User: The target is a bacterial Activator of Hsp90 ATPase 1 family protein: MKQIPSAPEIAIVSGDFEQFSPQELYDYFTQVDLLTQWWPKEAEIDLKVGGQYRMSWPENDWHLRGEYTALEPGVHLGFTWAWDHEPSNSLRKQVDIWFQPLFENGGRLAAHHGPFDTSENDQSSRQGIVEGWIHFGMRLAGLKDGNSE

The starting minibinder is: SPFTDAEQDEFAAADFERALRKARRAAEAGDLDRVEELYRKFIEPFKKNYRRPAAERRLAEFRAALREYGLDYPEEFLQ

A model of the two together, with the target as the first chain:
């Protein structure tokens, strides 16, 4: 996955996955058994609009929660984003992921993540979010890519 | 479209590179029917989904790259 240039208030990342259809990419975000293979170690999902989710990385003490805002299989996934360690009155983040078929086979995902203000602290947070997408996106790519045998 | 201009430019570049890589592999294997199939498949979705000037530049680059293998598709295929 890579960052795409964008306005400072939003982070945009994209990844092309020859081994995953758009529907498969969507399932790797929405099915606990698939999601926990690449992103969190543990997850709980109520898969409906307004349904809540939790994701955890216990080794880092990272705990993420939010609710689903859009559920369009193989097309669009939207959810809110809040870390447990952040104050309860912190601005709620939104993630929107669009999925597209690649030429001939595979899928593309494009994630829009924000908002961020122009403060140095929040721009540092935006960069951390981008780095997280790239890091874990490499794990997703590795689940079938490079395992030719 | 939910995508920004920067996203559309990046996606067009990625689609071009992917199609070219497949066509080069097919040409190296001597599979000219596959090369023609890839050229036609690339043109139609690319013209439909991307800005016309960017589409024309990428198609010209694709054709120029195929000339490296002695393949020269007439511009009539662009109609």
């Amino acid at each position: 996955m890579k960052q795409i240039p964008s306005a400072p208030e939003i982070a945009i990342v994209s990844g092309d996955f020859e081994q995953f259809s758009p529907q498969e990419l969507y399932d790797y975000f929405t099915q606990v058994d698939l999601l926990t293979q690449w992103w969190p170690k543990e997850a709980e999902i109520d898969l409906k609009v307004g349904g809540q989710y939790r994701m955890s990385w216990p080794e880092n003490d990272w705990h993420l929660r939010g609710e689903y805002t859009a559920l369009e299989p193989g097309v669009h996934l939207g959810f809110t984003w809040a870390w447990d360690h952040e104050p309860s009155n912190s601005l709620r983040k939104q993630v929107d992921i669009w999925f597209q078929p690649l030429f001939e086979n595979g899928g593309r995902l494009a994630a829009h993540h924000g908002p961020f203000d122009t403060s140095e602290n929040d721009q540092s947070s935006r960069q951390g979010i981008v780095e997280g997408w790239i890091h874990f996106g490499m794990r997703l790519a590795g689940l079938k890519d490079g395992n030719s045998e | 479209s939910p995508f920004t201009d920067a996203e559309q430019d990046e996606f067009a570049a990625a689609d071009f590179e992917r199609a070219l890589r497949k066509a080069r592999r097919a040409a190296e294997a001597g599979d000219l029917d596959r090369v023609e199939e890839l050229y036609r498949k690339f043109i139609e979705p690319f013209k439909k989904n991307y800005r016309r000037p960017a589409a024309e530049r990428r198609l010209a680059e694709f054709r120029a790259a195929l000339r490296e293998y002695g393949l020269d598709y007439p511009e009539e295929f662009l109609q």

Where does it sit?

Expert: Its opening loop and first helix cross the target's strands, around Ile12, Trp98, Arg108 and His112. Its first two helices flank the target loop bearing Phe103 and Glu104. All structures and binding changes here are computed, not measured.

User: What does A14S+D33E+L59H+F77L do?

Expert: Binder Ala14 grazes target Asp16 and Arg108; the others make no lasting contact. Predicted binding is essentially unchanged, so the start remains the incumbent. Serine grazes the same pair, and binder Phe11 leaves target Ile4, apparently at little cost.

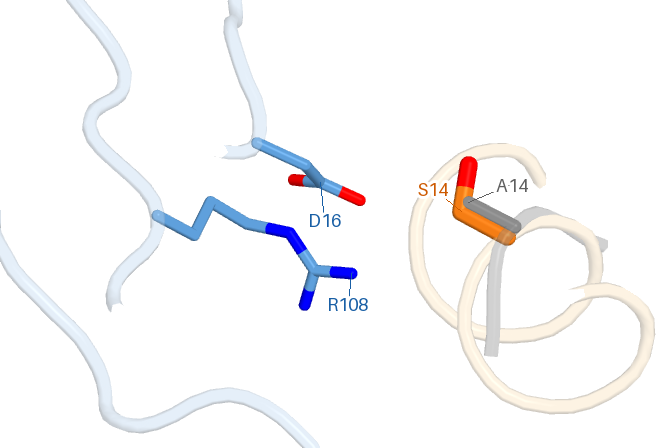
A14S near target Asp16 and Arg108, with the old side chain gray, the new orange and target residues blue. Only one of the repeated predictions is pictured each time, with dashes for its possible hydrogen bonds; the text counts only contacts that most of the models share.

User: And F3T+R18Y+K22S+F42I?

Expert: The phenylalanines contact target Trp98 and Phe103, while the basic residues pair with target Glu18 and Glu104. The calculation strongly disfavors this design. No reliable pose emerges; losing both rings and charges may be why.

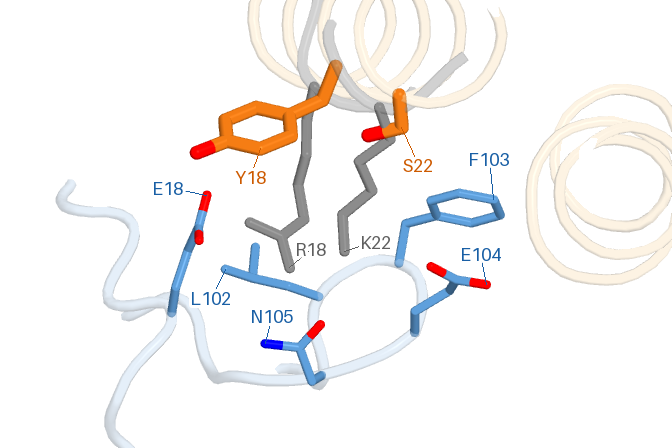
R18Y+K22S overlaid on the incumbent's pose, near target Glu18 and Glu104.

User: What about E7Y+D33E+R34E+K41R?

Expert: Binder Glu7 hydrogen-bonds to target His112, and binder Arg34 and Lys41 pair with target Glu104. These edits are predicted to diminish binding greatly. The pose is uncertain, but the charge reversal could repel that glutamate.

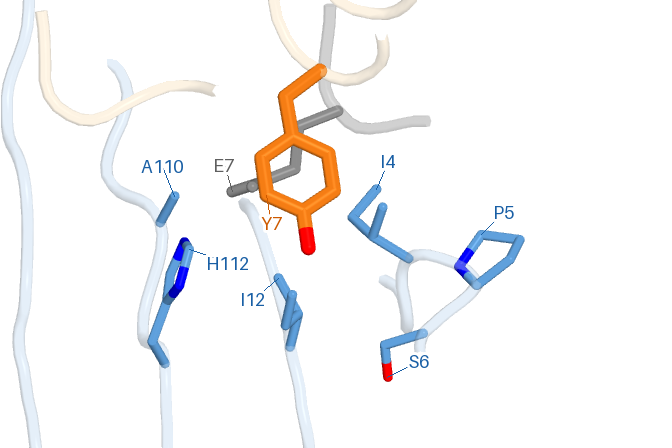
E7Y beside target Ile4, Ile12 and His112.

User: How does E7D+E10R+K22T fare?

Expert: The original residues engage target His112, Lys2 and Glu104, respectively. The design is heavily disfavored, with no dependable placement. Aspartate may fall short, arginine may repel the lysine, and threonine cannot form a salt bridge.

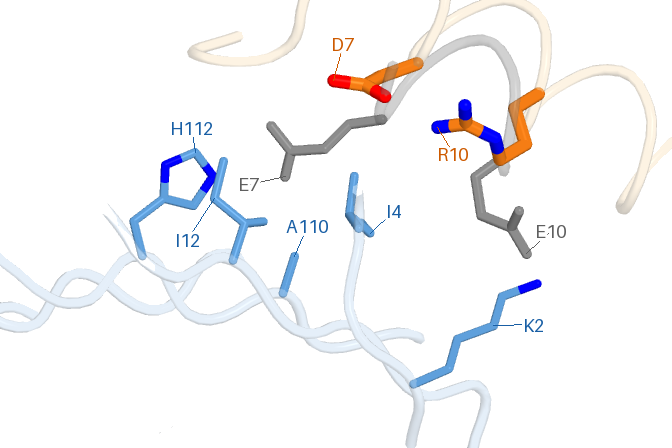
E7D+E10R near target Lys2, Ile4 and His112.

User: And F3Q+T4K+F11Q+Y50A?

Expert: Binder Phe3 rests on target Trp98, Gln100 and Ala110, and binder Phe11 on target Ile4 and Arg108. The calculation strongly disfavors the set. Its geometry is unresolved, though glutamines probably replace those hydrophobic rings poorly.

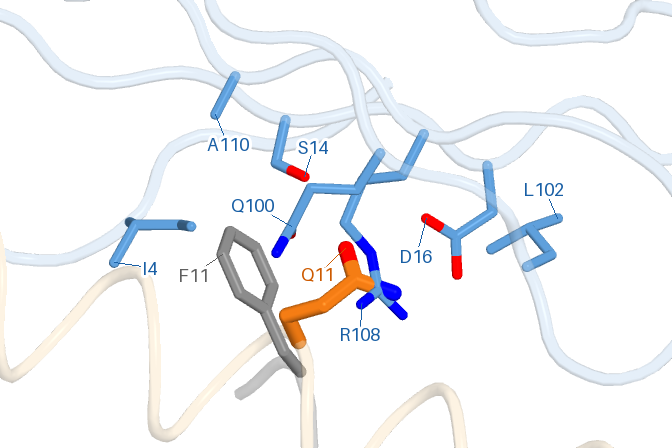
F11Q overlaid on the incumbent's pose, near target Ile4 and Arg108.

User: What happens with E7W+F11Y+D15Q+K41R?

Expert: In order, the old residues meet target His112, Ile4, Arg108 and Glu104. The combination is predicted to diminish binding sharply. No clear pose results, perhaps because two acids with polar partners disappear.

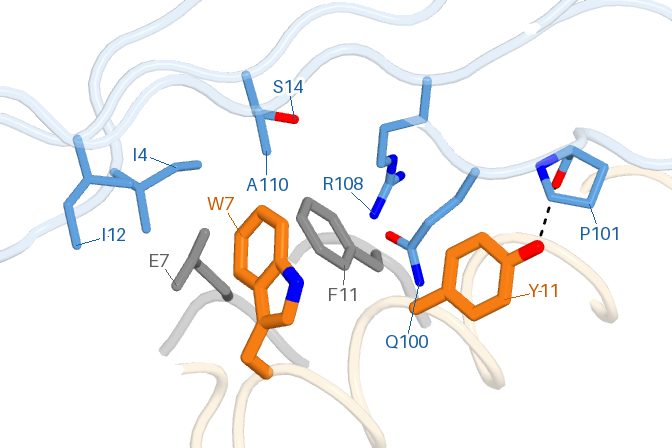
E7W+F11Y near target Ile4, Ile12 and Arg108.

User: And A6V+E7H+A14W?

Expert: The alanines brush the target near Pro5 and Asp16, and the glutamate bonds to target His112. This design is strongly disfavored and cannot be placed reliably. Tryptophan may crowd the interface, while histidine may lose the glutamate's bond.

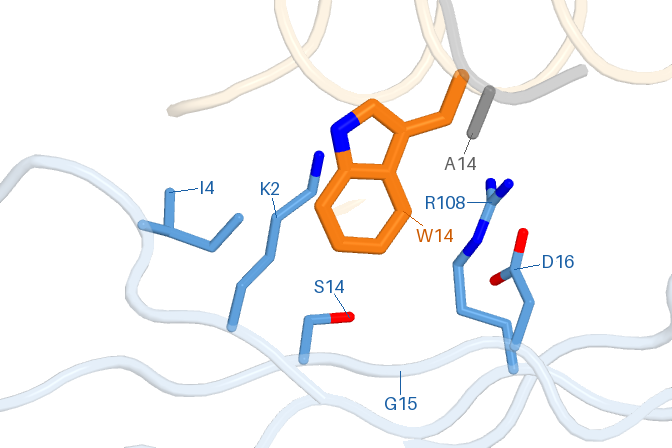
A14W beside target Asp16 and Arg108.

User: What about A14S+K22R+E28D+R57E?

Expert: Binder Ala14 skims target Asp16, and binder Lys22 engages target Glu104 and Asn105; the others lack steady contacts. The design is predicted to boost binding and becomes the incumbent, carrying all four edits forward.

Binder Arg22 keeps lysine's partners and adds a salt bridge to target Glu18, plausibly because its broad charged head can span both acids. Binder Ser14 hydrogen-bonds to target Asp16, and binder Asp15 to the backbone of target Phe103. A14S brought no gain in other company, so arginine is a plausible contributor, but no edit is isolated.

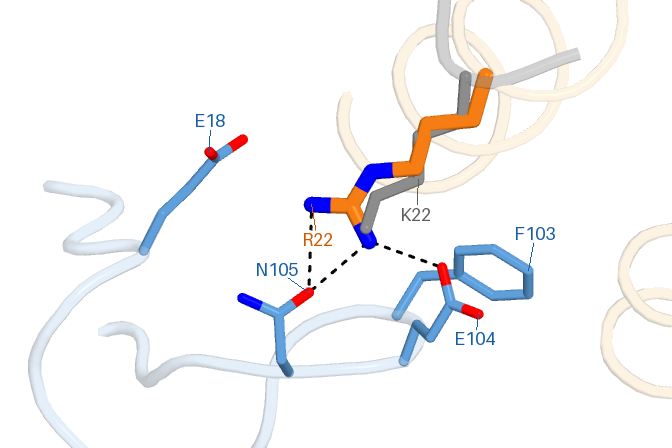
K22R among target Glu18, Glu104 and Asn105.

User: What does E7Y+D15Y+K41F do to this incumbent?

Expert: The outgoing charges engage target His112, Arg108 and Glu104. The calculation heavily disfavors replacing them. No trustworthy pose appears; aromatic rings presumably cannot substitute for those polar links.

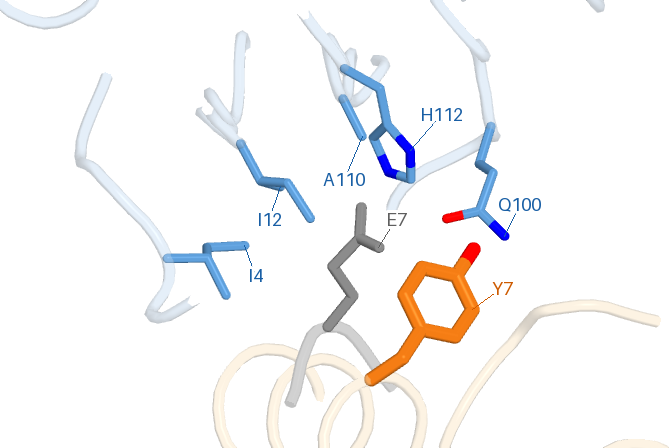
E7Y overlaid on the incumbent's pose, near target Ile12 and His112.

User: And A19V+L38Q+K41R+F42Q?

Expert: All four original residues surround target Phe103. The edits are predicted to diminish binding greatly. Binder Gln38 hydrogen-bonds to target Glu104, but binder Val19 loses contact and binder Arg41 lacks lysine's salt bridge. The target's ring probably suffers from more polar surroundings.

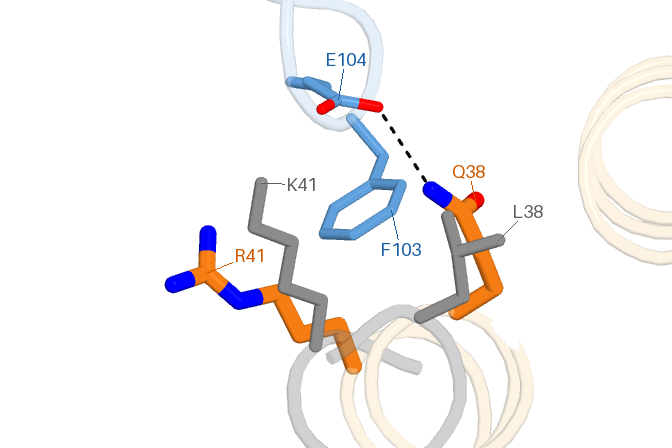
K41R+L38Q beside target Phe103 and Glu104.

User: How about A6S+E7D+L38K+F42Y?

Expert: The first two positions lie by target Ile4, the others against target Phe103. This design is strongly disfavored, its placement unclear. Shortening the acid and putting charge beside the ring could both hurt.

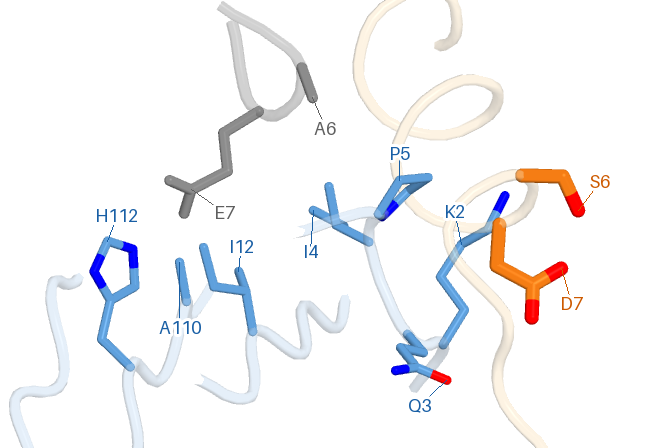
E7D+A6S overlaid on the incumbent's pose, near target Ile4 and His112.

User: And F3T+A6W+D15Y+R22S?

Expert: Binder Phe3 contacts target Trp98, while binder Asp15 and Arg22 form salt bridges with target Arg108, Glu18 and Glu104. The set is predicted to diminish binding steeply. Without a credible pose, losing those anchors is only a likely explanation.

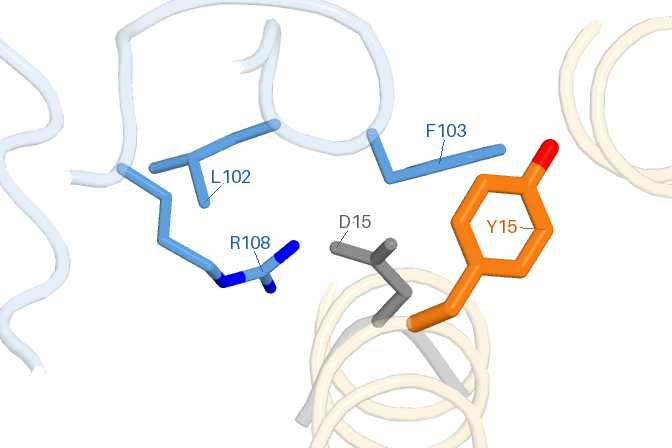
D15Y overlaid on the incumbent's pose, near target Phe103 and Arg108.

User: What about D15Q+R34E+K41Y?

Expert: The aspartate pairs with target Arg108, and both basic residues with target Glu104. The calculation strongly disfavors the design. Binder Gln15 retains the bond to target Phe103's backbone, but all three salt bridges vanish, suggesting that charge pairing matters here.

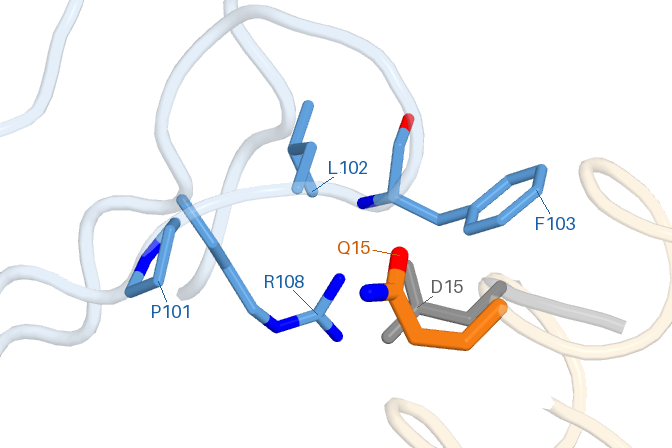
D15Q near target Leu102, Phe103 and Arg108.

User: And F3N+F11I+R18N?

Expert: The rings cover target Trp98, Ile4, Arg108 and Ala110; the arginine pairs with target Asp16 and Glu18. These edits are predicted to diminish binding greatly. Binder Asn3 disengages, binder Ile11 keeps only target Arg108, and binder Asn18 hydrogen-bonds to target Asp16. Less packing and lost charge probably both contribute.

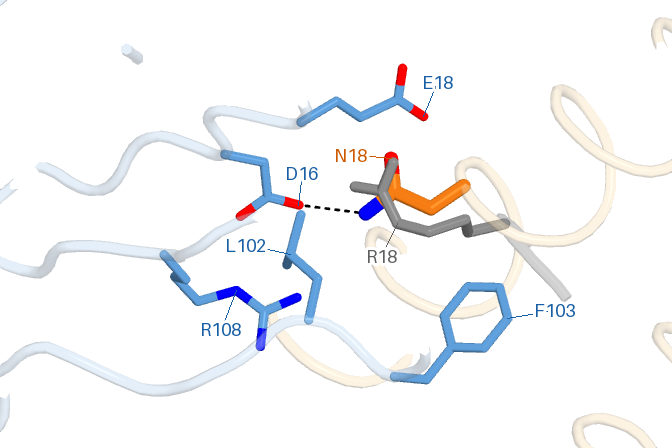
R18N near target Asp16, Glu18 and Phe103.

User: How does E10D+F11L+R18L+L38E fare?

Expert: The old residues touch target Lys2, Arg108, Glu18 and Phe103, respectively. The design is heavily disfavored and finds no convincing pose. Leucine cannot pair with acids, and glutamate likely suits the target's ring poorly.

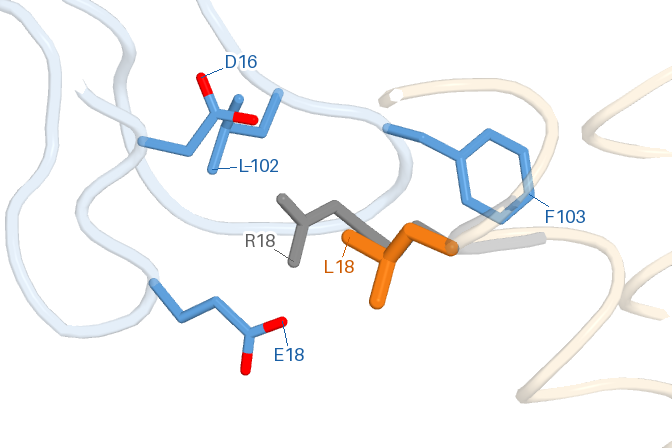
R18L overlaid on the incumbent's pose, near target Asp16 and Glu18.

User: And P2S+F3Q+K41M?

Expert: Binder Pro2 and Phe3 lie against target Trp98, and binder Lys41 pairs with target Glu104. The calculation strongly disfavors this set. New contacts are uncertain, but it probably sacrifices both a hydrophobic patch and a salt bridge.

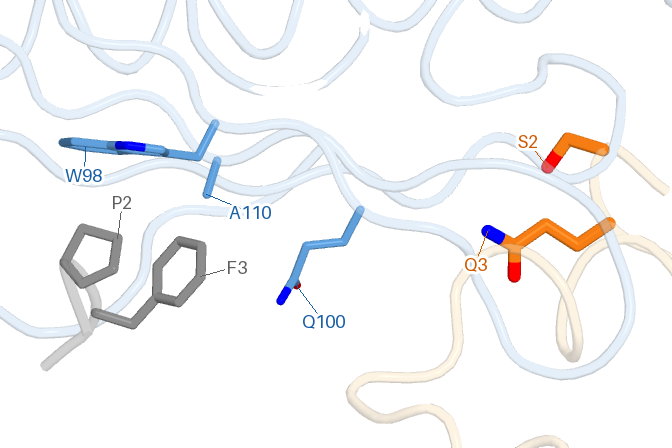
F3Q+P2S overlaid on the incumbent's pose, near target Trp98 and Gln100.

User: What does R22I+L38G+K41R do?

Expert: Binder Arg22 links target Glu18, Glu104 and Asn105; the other two flank target Phe103. The design is predicted to diminish binding, though less drastically. Binder Ile22 packs against the loop, while binder Gly38 hardly reaches it. The new packing apparently cannot offset losing the leucine and several polar links.

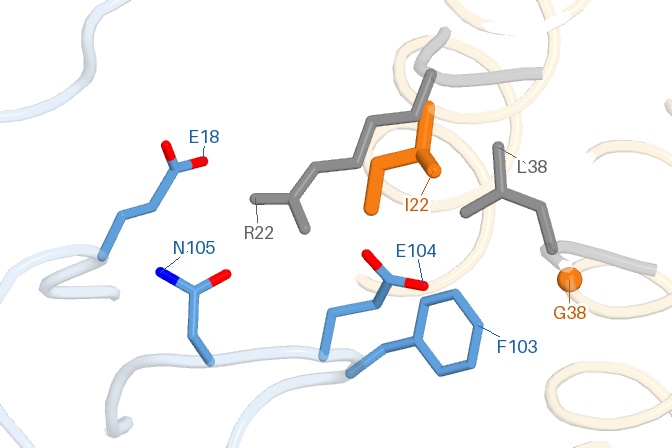
R22I+L38G near target Glu18, Phe103 and Glu104.

User: And R21A+I43L+P45F?

Expert: Binder Arg21 pairs with target Glu18; the others have no steady target partner. This design is favored by the calculation and becomes the incumbent. Binder Ala21 and Leu43 make no lasting contact, but binder Phe45 settles against target Pro101, Leu102 and Phe103. That hydrophobic packing may outweigh the lost salt bridge, and removing proline may steady the second helix, though the edits are not tested separately.

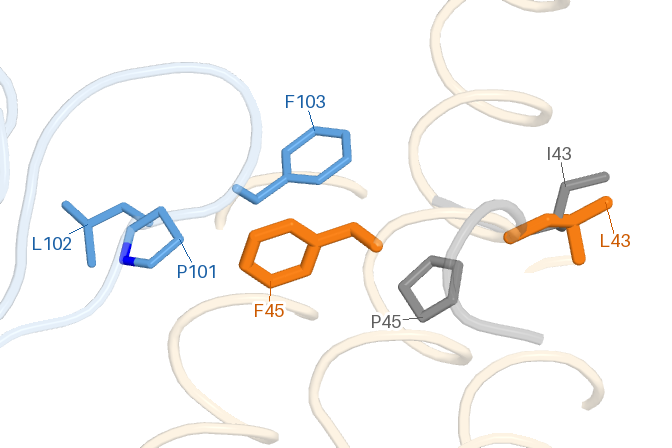
P45F+I43L near target Pro101, Leu102 and Phe103, with the old binder overlaid on the new pose.

User: Which design is best overall?

Expert: The one carrying A14S+R21A+K22R+E28D+I43L+P45F+R57E, which the calculation strongly favors over the start: SPFTDAEQDEFAASDFERALARARRAADAGDLDRVEELYRKFLEFFKKNYRRPAAEERLAEFRAALREYGLDYPEEFLQ

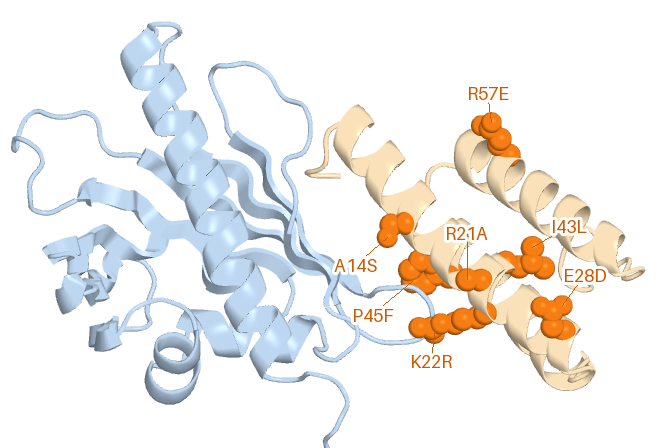
The final complex, with the target pale blue, the binder pale orange and side chains differing from the start as orange spheres.

User: What does this target want from a binder?

Expert: The predictions favor hydrophobic cover for target Phe103, from binder Ala19, Leu38 and Phe45. Over the strands, they favor binder Pro2 and Phe3 against target Trp98, and binder Phe11 against target Arg108 and Ala110.

They also favor matched polar partners. Binder acids at 7, 10 and 15 meet target His112, Lys2 and Arg108, and a small hydroxyl side chain at 14 reaches target Asp16. Binder arginines at 18 and 22, with basic residues at 34 and 41, complement target Asp16, Glu18 and Glu104.

Designs that strip the aromatic anchors, remove or reverse several of these charges, or swap the hydrophobic neighbors of target Phe103 for polar ones are disfavored. Because the edits come in groups, each single-position preference remains an inference.